Designing a minibinder against the GAS2-like protein 1 CH domain

A phenylalanine at the start of a helix marked the binding site on the target, the calponin-homology (CH) domain of human GAS2-like protein 1. The binder was a helical protein of 70 residues. All structures and binding outcomes described here were predicted by computation, not measured.

Target sequence: EAMKEDLAEWLNALYGLGLPGGGDGFLTGLATGTTLCQHANAVTEAARALAAARPARGVAFQAHSVVPGSFMARDNVATFIGWCRVELGVPEVLMFETEDLVLRKNEKSVVLCLLEVARRGA

Starting binder: SPPTKEQLEVAAYFVSLLDELWDKVKDSPSEELKKEVFESGHKMRIRFNELLEAGKSAKYLFRVVERMFQ

Here is the predicted structure of the unmutated complex.
């Protein structure tokens, strides 16, 4: 809960979102994958500006008009997961799977991964 | 360089075919089938985006999409 509140405040500040920090709704606000993919590209651009070796490549994703539960929402989430693994090297024990977010099956795994993304992106 | 209008039109067509494919399976009780269909569609999208980033023409991209969905 406290870690989720910190993530929500962080994402809200960066992307102008209204994610709830407590209770339900955190995963719902991220379920189209658009914010996560936007963040992956922001991290990649910052790394390029610093001449860091990783992350080297951003992601191509559907940014607009994405319906929750659609193919493109799932595709955005899967694209973000792939970027975490390949570009940031997030350990598998900290990764989540598409269903964890899209079907709201495992908030803990999503939170752990996003904390690691935040740590590595700093 | 940014995609042309024609390339974006092919991309929109491709997305509509992916959505149509997903609509056929989204209500299946088989999670395995849904996972397999999704993973196939995701690989198709990755390939399409690689070709788009490589600068392939809208005509070329359209032929690739037609091939993917036969």
């Amino acid at each position: 809960e406290a870690m989720k509140e910190d993530l929500a405040e962080w994402l809200n500040a960066l992307y102008g979102l209204g994610l709830p920090g407590g209770g339900d709704g955190f995963l719902t606000g991220l379920a189209t994958g658009t914010t996560l993919c936007q963040h992956a590209n922001a991290v990649t651009e910052a790394a390029r500006a610093l001449a860091a070796a990783r992350p080297a490549r951003g992601v191509a994703f559907q940014a607009h008009s994405v319906v929750p539960g659609s193919f493109m929402a799932r595709d955005n989430v899967a694209t973000f997961i792939g970027w975490c693994r390949v570009e940031l090297g997030v350990p598998e024990v900290l990764m989540f799977e598409t269903e964890d977010l899209v079907l709201r099956k495992n908030e803990k795994s999503v939170v752990l991964c996003l904390l690691e993304v935040a740590r590595r992106g700093a | 360089s940014p995609p042309t209008k024609e390339q974006l039109e092919v991309a929109a067509y491709f997305v509509s075919l992916l959505d149509e494919l997903w609509d056929k399976v989204k209500d299946s009780p088989s999670e395995e089938l849904k996972k397999e269909v999704f993973e196939s569609g995701h690989k198709m999208r990755i390939r399409f985006n690689e070709l788009l980033e490589a600068g392939k023409s809208a005509k070329y991209l359209f032929r690739v999409v037609e091939r993917m969905f036969q």

Initially, binder L18, W22 and F38 surrounded that phenylalanine, target F71, while binder V15 lay against target M72. Binder H42 and R45 both engaged target D75. Each mutant was made from the parent, meaning the best design up to that point.

Mutant 1. Under H42→M, predicted affinity for the target went down sharply. In the binder's second helix, H42 had hydrogen-bonded to target D75 and rested against A78 and T79. With methionine, the binder could not be placed reliably, perhaps because this nonpolar side chain could not replace the bond. The parent was kept.

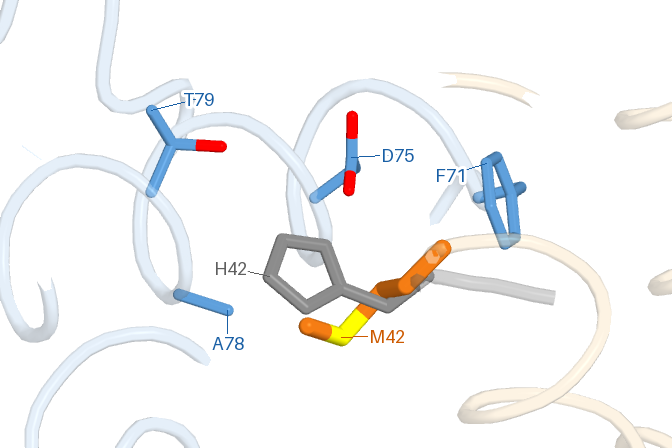
Binder H42→M, with the old side chain in gray, the new one in orange, and target F71, D75, A78 and T79 in blue. The close-ups each come from a single predicted structure, whose polar contacts are dashed; the description keeps to bonds found in a majority of the models.

Mutant 2. For Q7→R, E9→A and H42→R, the model expected binding to hold about level. First-helix positions 7 and 9 made no lasting contact before or after. R42 formed a salt bridge with target D75, hydrogen-bonded to its backbone and to T79, and lay against A78. Binder D19 gained hydrogen bonds to the target backbone at F71 and M72. Possibly offsetting this, binder R45 lost its bonds to target A60 and T79, and binder N49 its packing against A60. The parent stayed.

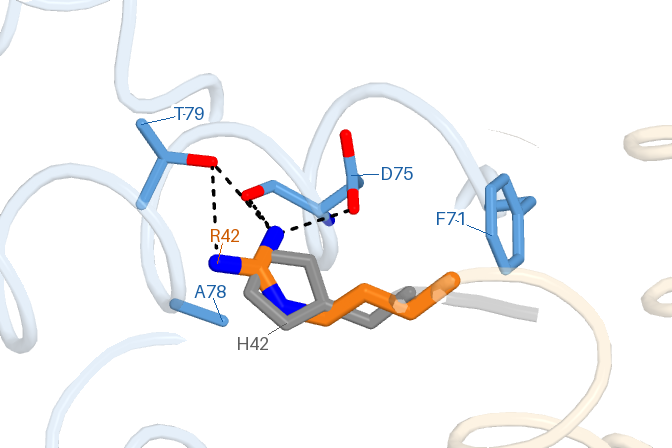
Binder H42→R beside target F71, D75, A78 and T79.

Mutant 3. According to the structural model, F38→Y, H42→R and E53→L, all in the second helix, greatly decreased binding. F38 had nestled among target F71, R74, D75 and A78, and binder E53 had paired with target R57. No dependable complex emerged, and the mutant was dropped. Since R42 had been tolerated before, suspicion fell on tyrosine's added hydroxyl or the lost salt bridge.

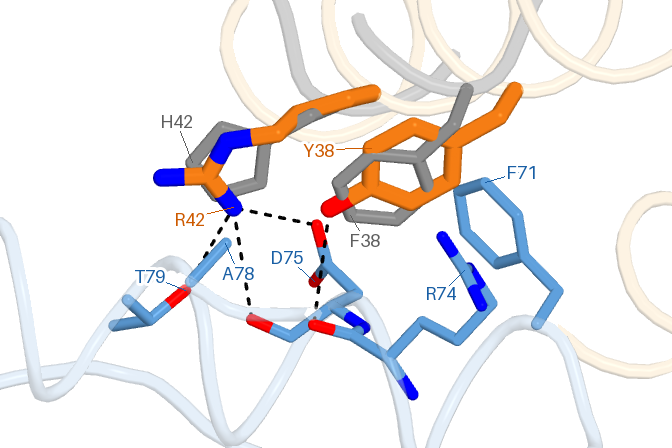
Binder F38→Y and H42→R with target F71, R74, D75, A78 and T79.

Mutant 4. Under W22→Y, H42→T and R45→Y, modelled affinity dropped steeply. First-helix W22 had covered target S70, F71 and R74 and hydrogen-bonded to the G69 backbone. Both binder partners of target D75 were replaced as well, and the binder's placement became uncertain. Either the aromatic or the polar losses could have been responsible. The parent remained.

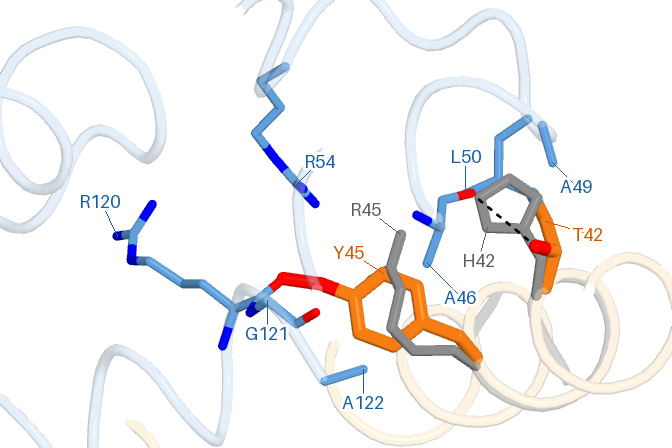
Binder R45→Y and H42→T, with the old binder overlaid on the new pose near target A46, A49, L50, R54 and R120 to A122.

Mutant 5. For H42→K, the model expected binding to fall substantially. The histidine's contacts with target D75, A78 and T79 gave way to an unreliable pose, so lysine was not kept. Positive charge alone was apparently insufficient here. The flat groups of histidine and arginine may have combined packing and hydrogen bonding in a way lysine's amine could not.

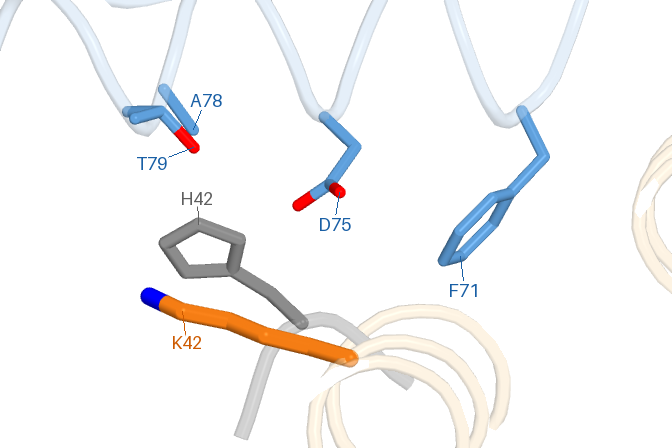
Binder H42→K beside target F71, D75, A78 and T79.

Mutant 6. According to the structural model, H42→R with N49→E left binding essentially unaffected. R42 again engaged target D75, A78 and T79, while second-helix E49 leaned on target A60 as the asparagine had. Binder D19 gained the same backbone bonds as in mutant 2, but W22 lost its bond to target G69, and binder R45 let go of target A60 and M72. Gains and losses may have cancelled, and the parent stood.

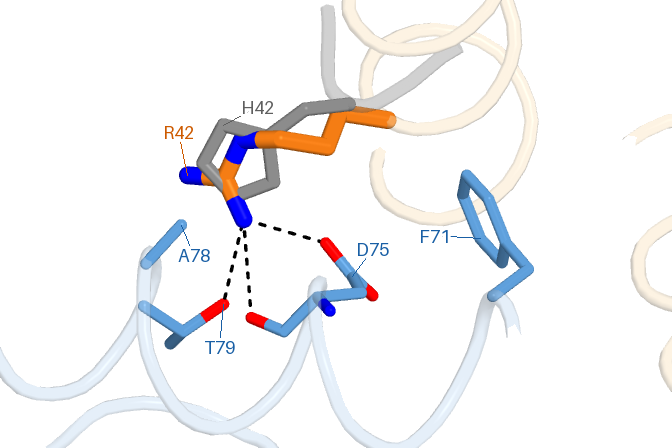
Binder H42→R with target F71, D75, A78 and T79.

Mutant 7. Under A11→K, F14→L and H42→R, predicted affinity went up greatly. In the first helix, position 11 went from no steady contact to grazing target F61 and Q62, while position 14 still made none. R42 bonded to target D75 and T79 and packed against both A78 and T79, and the backbone bonds from binder D19 appeared again. Binder R45, N49 and E53 lost their hold on target M72, A60 and R57, respectively. Earlier R42 mutants had brought no gain, so these contacts did not readily explain the improvement. All three mutations passed together into the new parent.

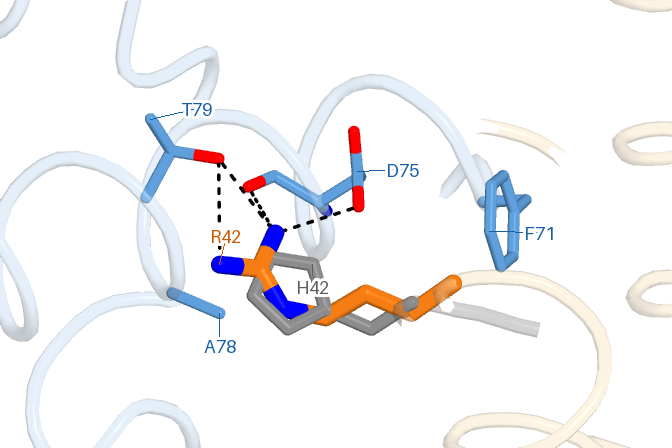
Binder H42→R next to target F71, D75, A78 and T79.

Mutant 8. For F38→L and R42→N, the model expected binding to fall a long way. L38 kept only target F71 from the phenylalanine's contacts, and binder N42 gave up target D75, A78 and T79, merely brushing F71, R74 and E99. The binder shifted: its K11 paired with target D75, its P2 and L8 met target R57 and A60, and its W22 left target G69, S70 and R74. The smaller side chains probably could not anchor the second helix. Neither was kept.

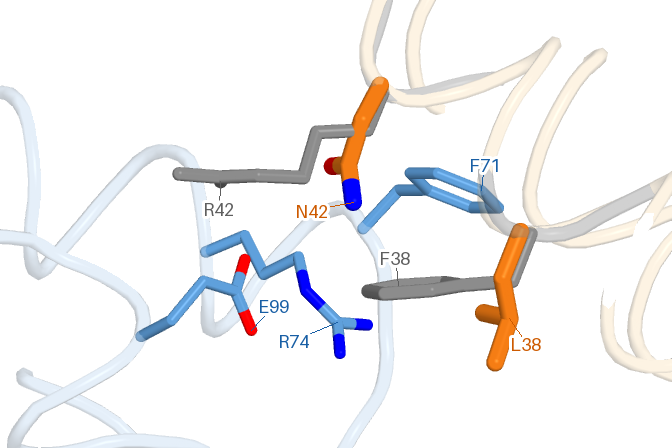
Binder R42→N and F38→L, with the old binder overlaid on the new pose near target F71, R74 and E99.

Mutant 9. According to the structural model, D19→W with W22→Y severely decreased binding. First-helix D19 had bonded to the target backbone at F71 and M72, and binder W22 had spanned target G69, S70, F71 and R74. No convincing arrangement replaced these contacts. Bulk at 19 or the smaller ring at 22 might have been the cause. The parent was unchanged.

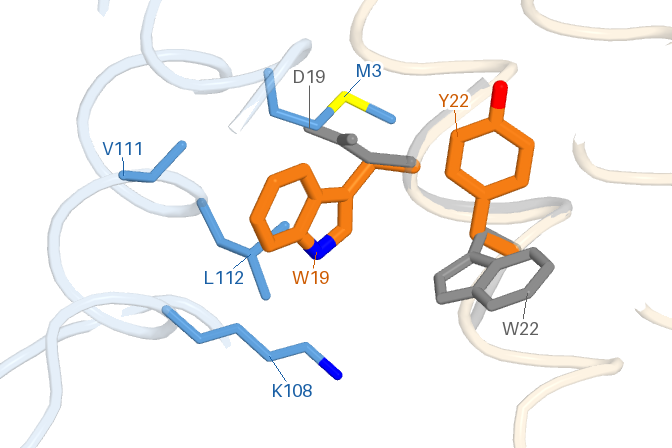
Binder D19→W and W22→Y, with the old binder overlaid on the new pose near target M3, K108, V111 and L112.

Mutant 10. Under D19→N, computed affinity went up. Asparagine hydrogen-bonded to the backbone of target F71 and M72 just as aspartate had, so no new contact explained the gain. A neutral amide plausibly cost less to withdraw from water than a charged carboxylate. This mutant became the parent.

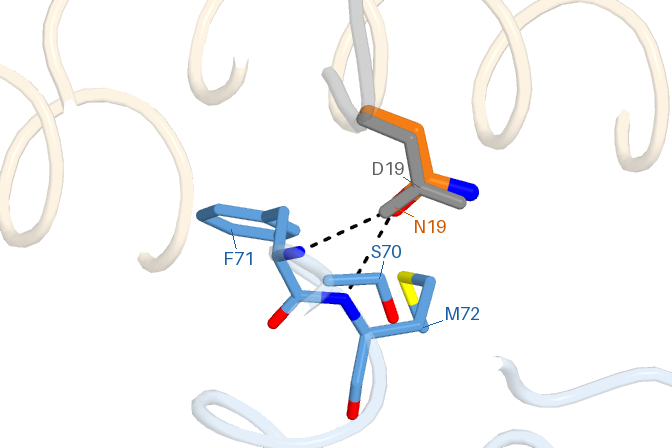
Binder D19→N beside target S70, F71 and M72.

Mutant 11. For K35→R and N49→H, both in the second helix, the model expected binding to hold roughly steady. Position 35 had no stable contact either way. H49 settled against target A60, which the asparagine had only skimmed, and binder R45 regained target M72. The extra packing seemed to add little, and the parent was retained.

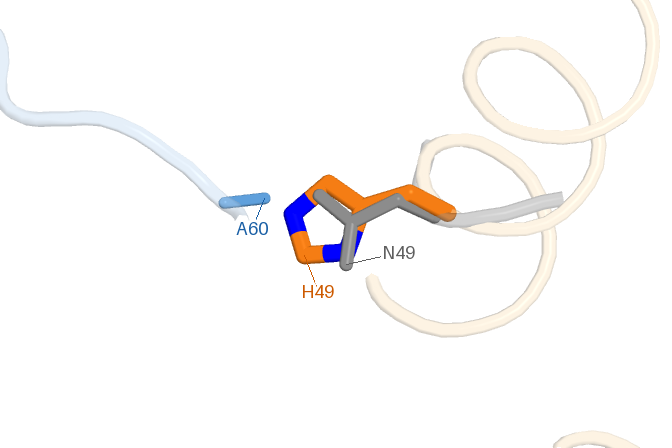
Binder N49→H beside target A60.

Mutant 12. According to the structural model, S16→K, E50→Q and R67→E left binding about the same. These positions, in the first, second and third helices respectively, never steadily touched the target, which probably explained why their charges mattered little. Binder R45 gained packing against target D75 and lost its bond to the A60 backbone. None was carried forward.

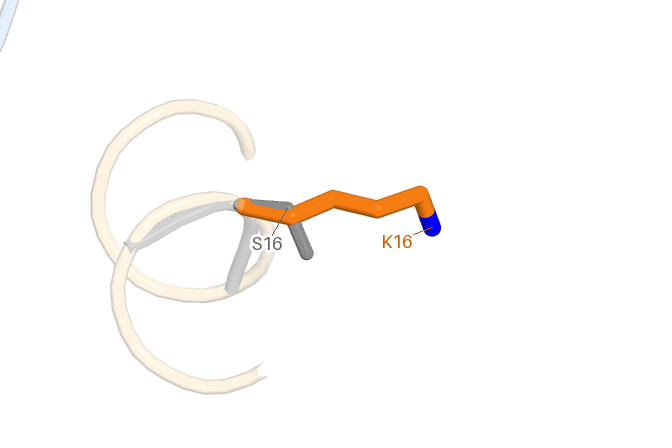
Binder S16→K, with no target residue near enough to draw.

Mutant 13. Under L21→R and N49→A, predicted affinity went up slightly. First-helix position 21 made no lasting target contact in either form, and A49 only grazed target A60, like the asparagine before it. The contacts left this small gain unexplained. Both mutations entered the parent.

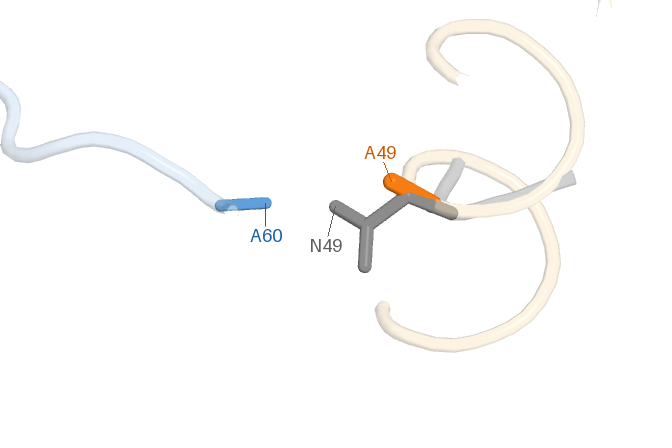
Binder N49→A beside target A60.

Mutant 14. For L18→W and R45→H, the model expected binding to fall heavily. First-helix L18 had rested on target F71, while second-helix R45 had formed a salt bridge with target D75 and hydrogen bonds to T79 and the A60 backbone. The mutant had no trustworthy pose and was discarded. Tryptophan may have crowded target F71, or the shorter, mostly neutral histidine may have failed to stand in for arginine.

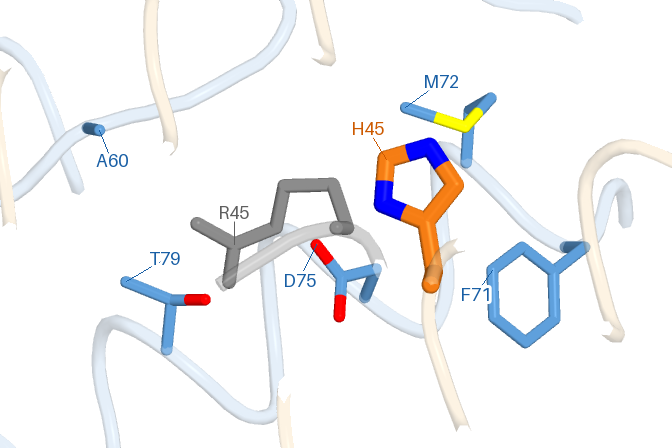
Binder R45→H with target A60, F71, M72, D75 and T79.

The best design overall was mutant 13, carrying A11→K, F14→L, D19→N, L21→R, H42→R and N49→A. Its interface was modelled with confidence, and it was predicted to bind far better than the starting binder.

Final binder: SPPTKEQLEVKAYLVSLLNERWDKVKDSPSEELKKEVFESGRKMRIRFAELLEAGKSAKYLFRVVERMFQ

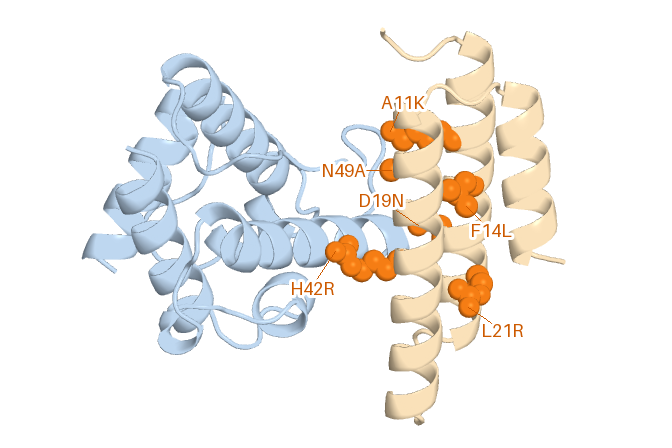
The whole final complex, with the target in pale blue, the binder in pale orange, and side chains that differ from the start as orange spheres.

For this target, the predictions favored a hydrophobic cradle of binder L18, W22 and F38 around target F71, with binder V15 against target M72. At binder position 19, they preferred a neutral amide to an acid for bonding to the neighbouring target backbone. They also favored designs with arginines at binder 42 and 45, each reaching target D75 and T79, whereas binder 49 accepted varied side chains. They disfavored methionine or lysine at 42. Mutants that resized the cradle residues, put tryptophan at 19 or replaced R45 were also predicted to bind far worse, although those changes were only tried in combination.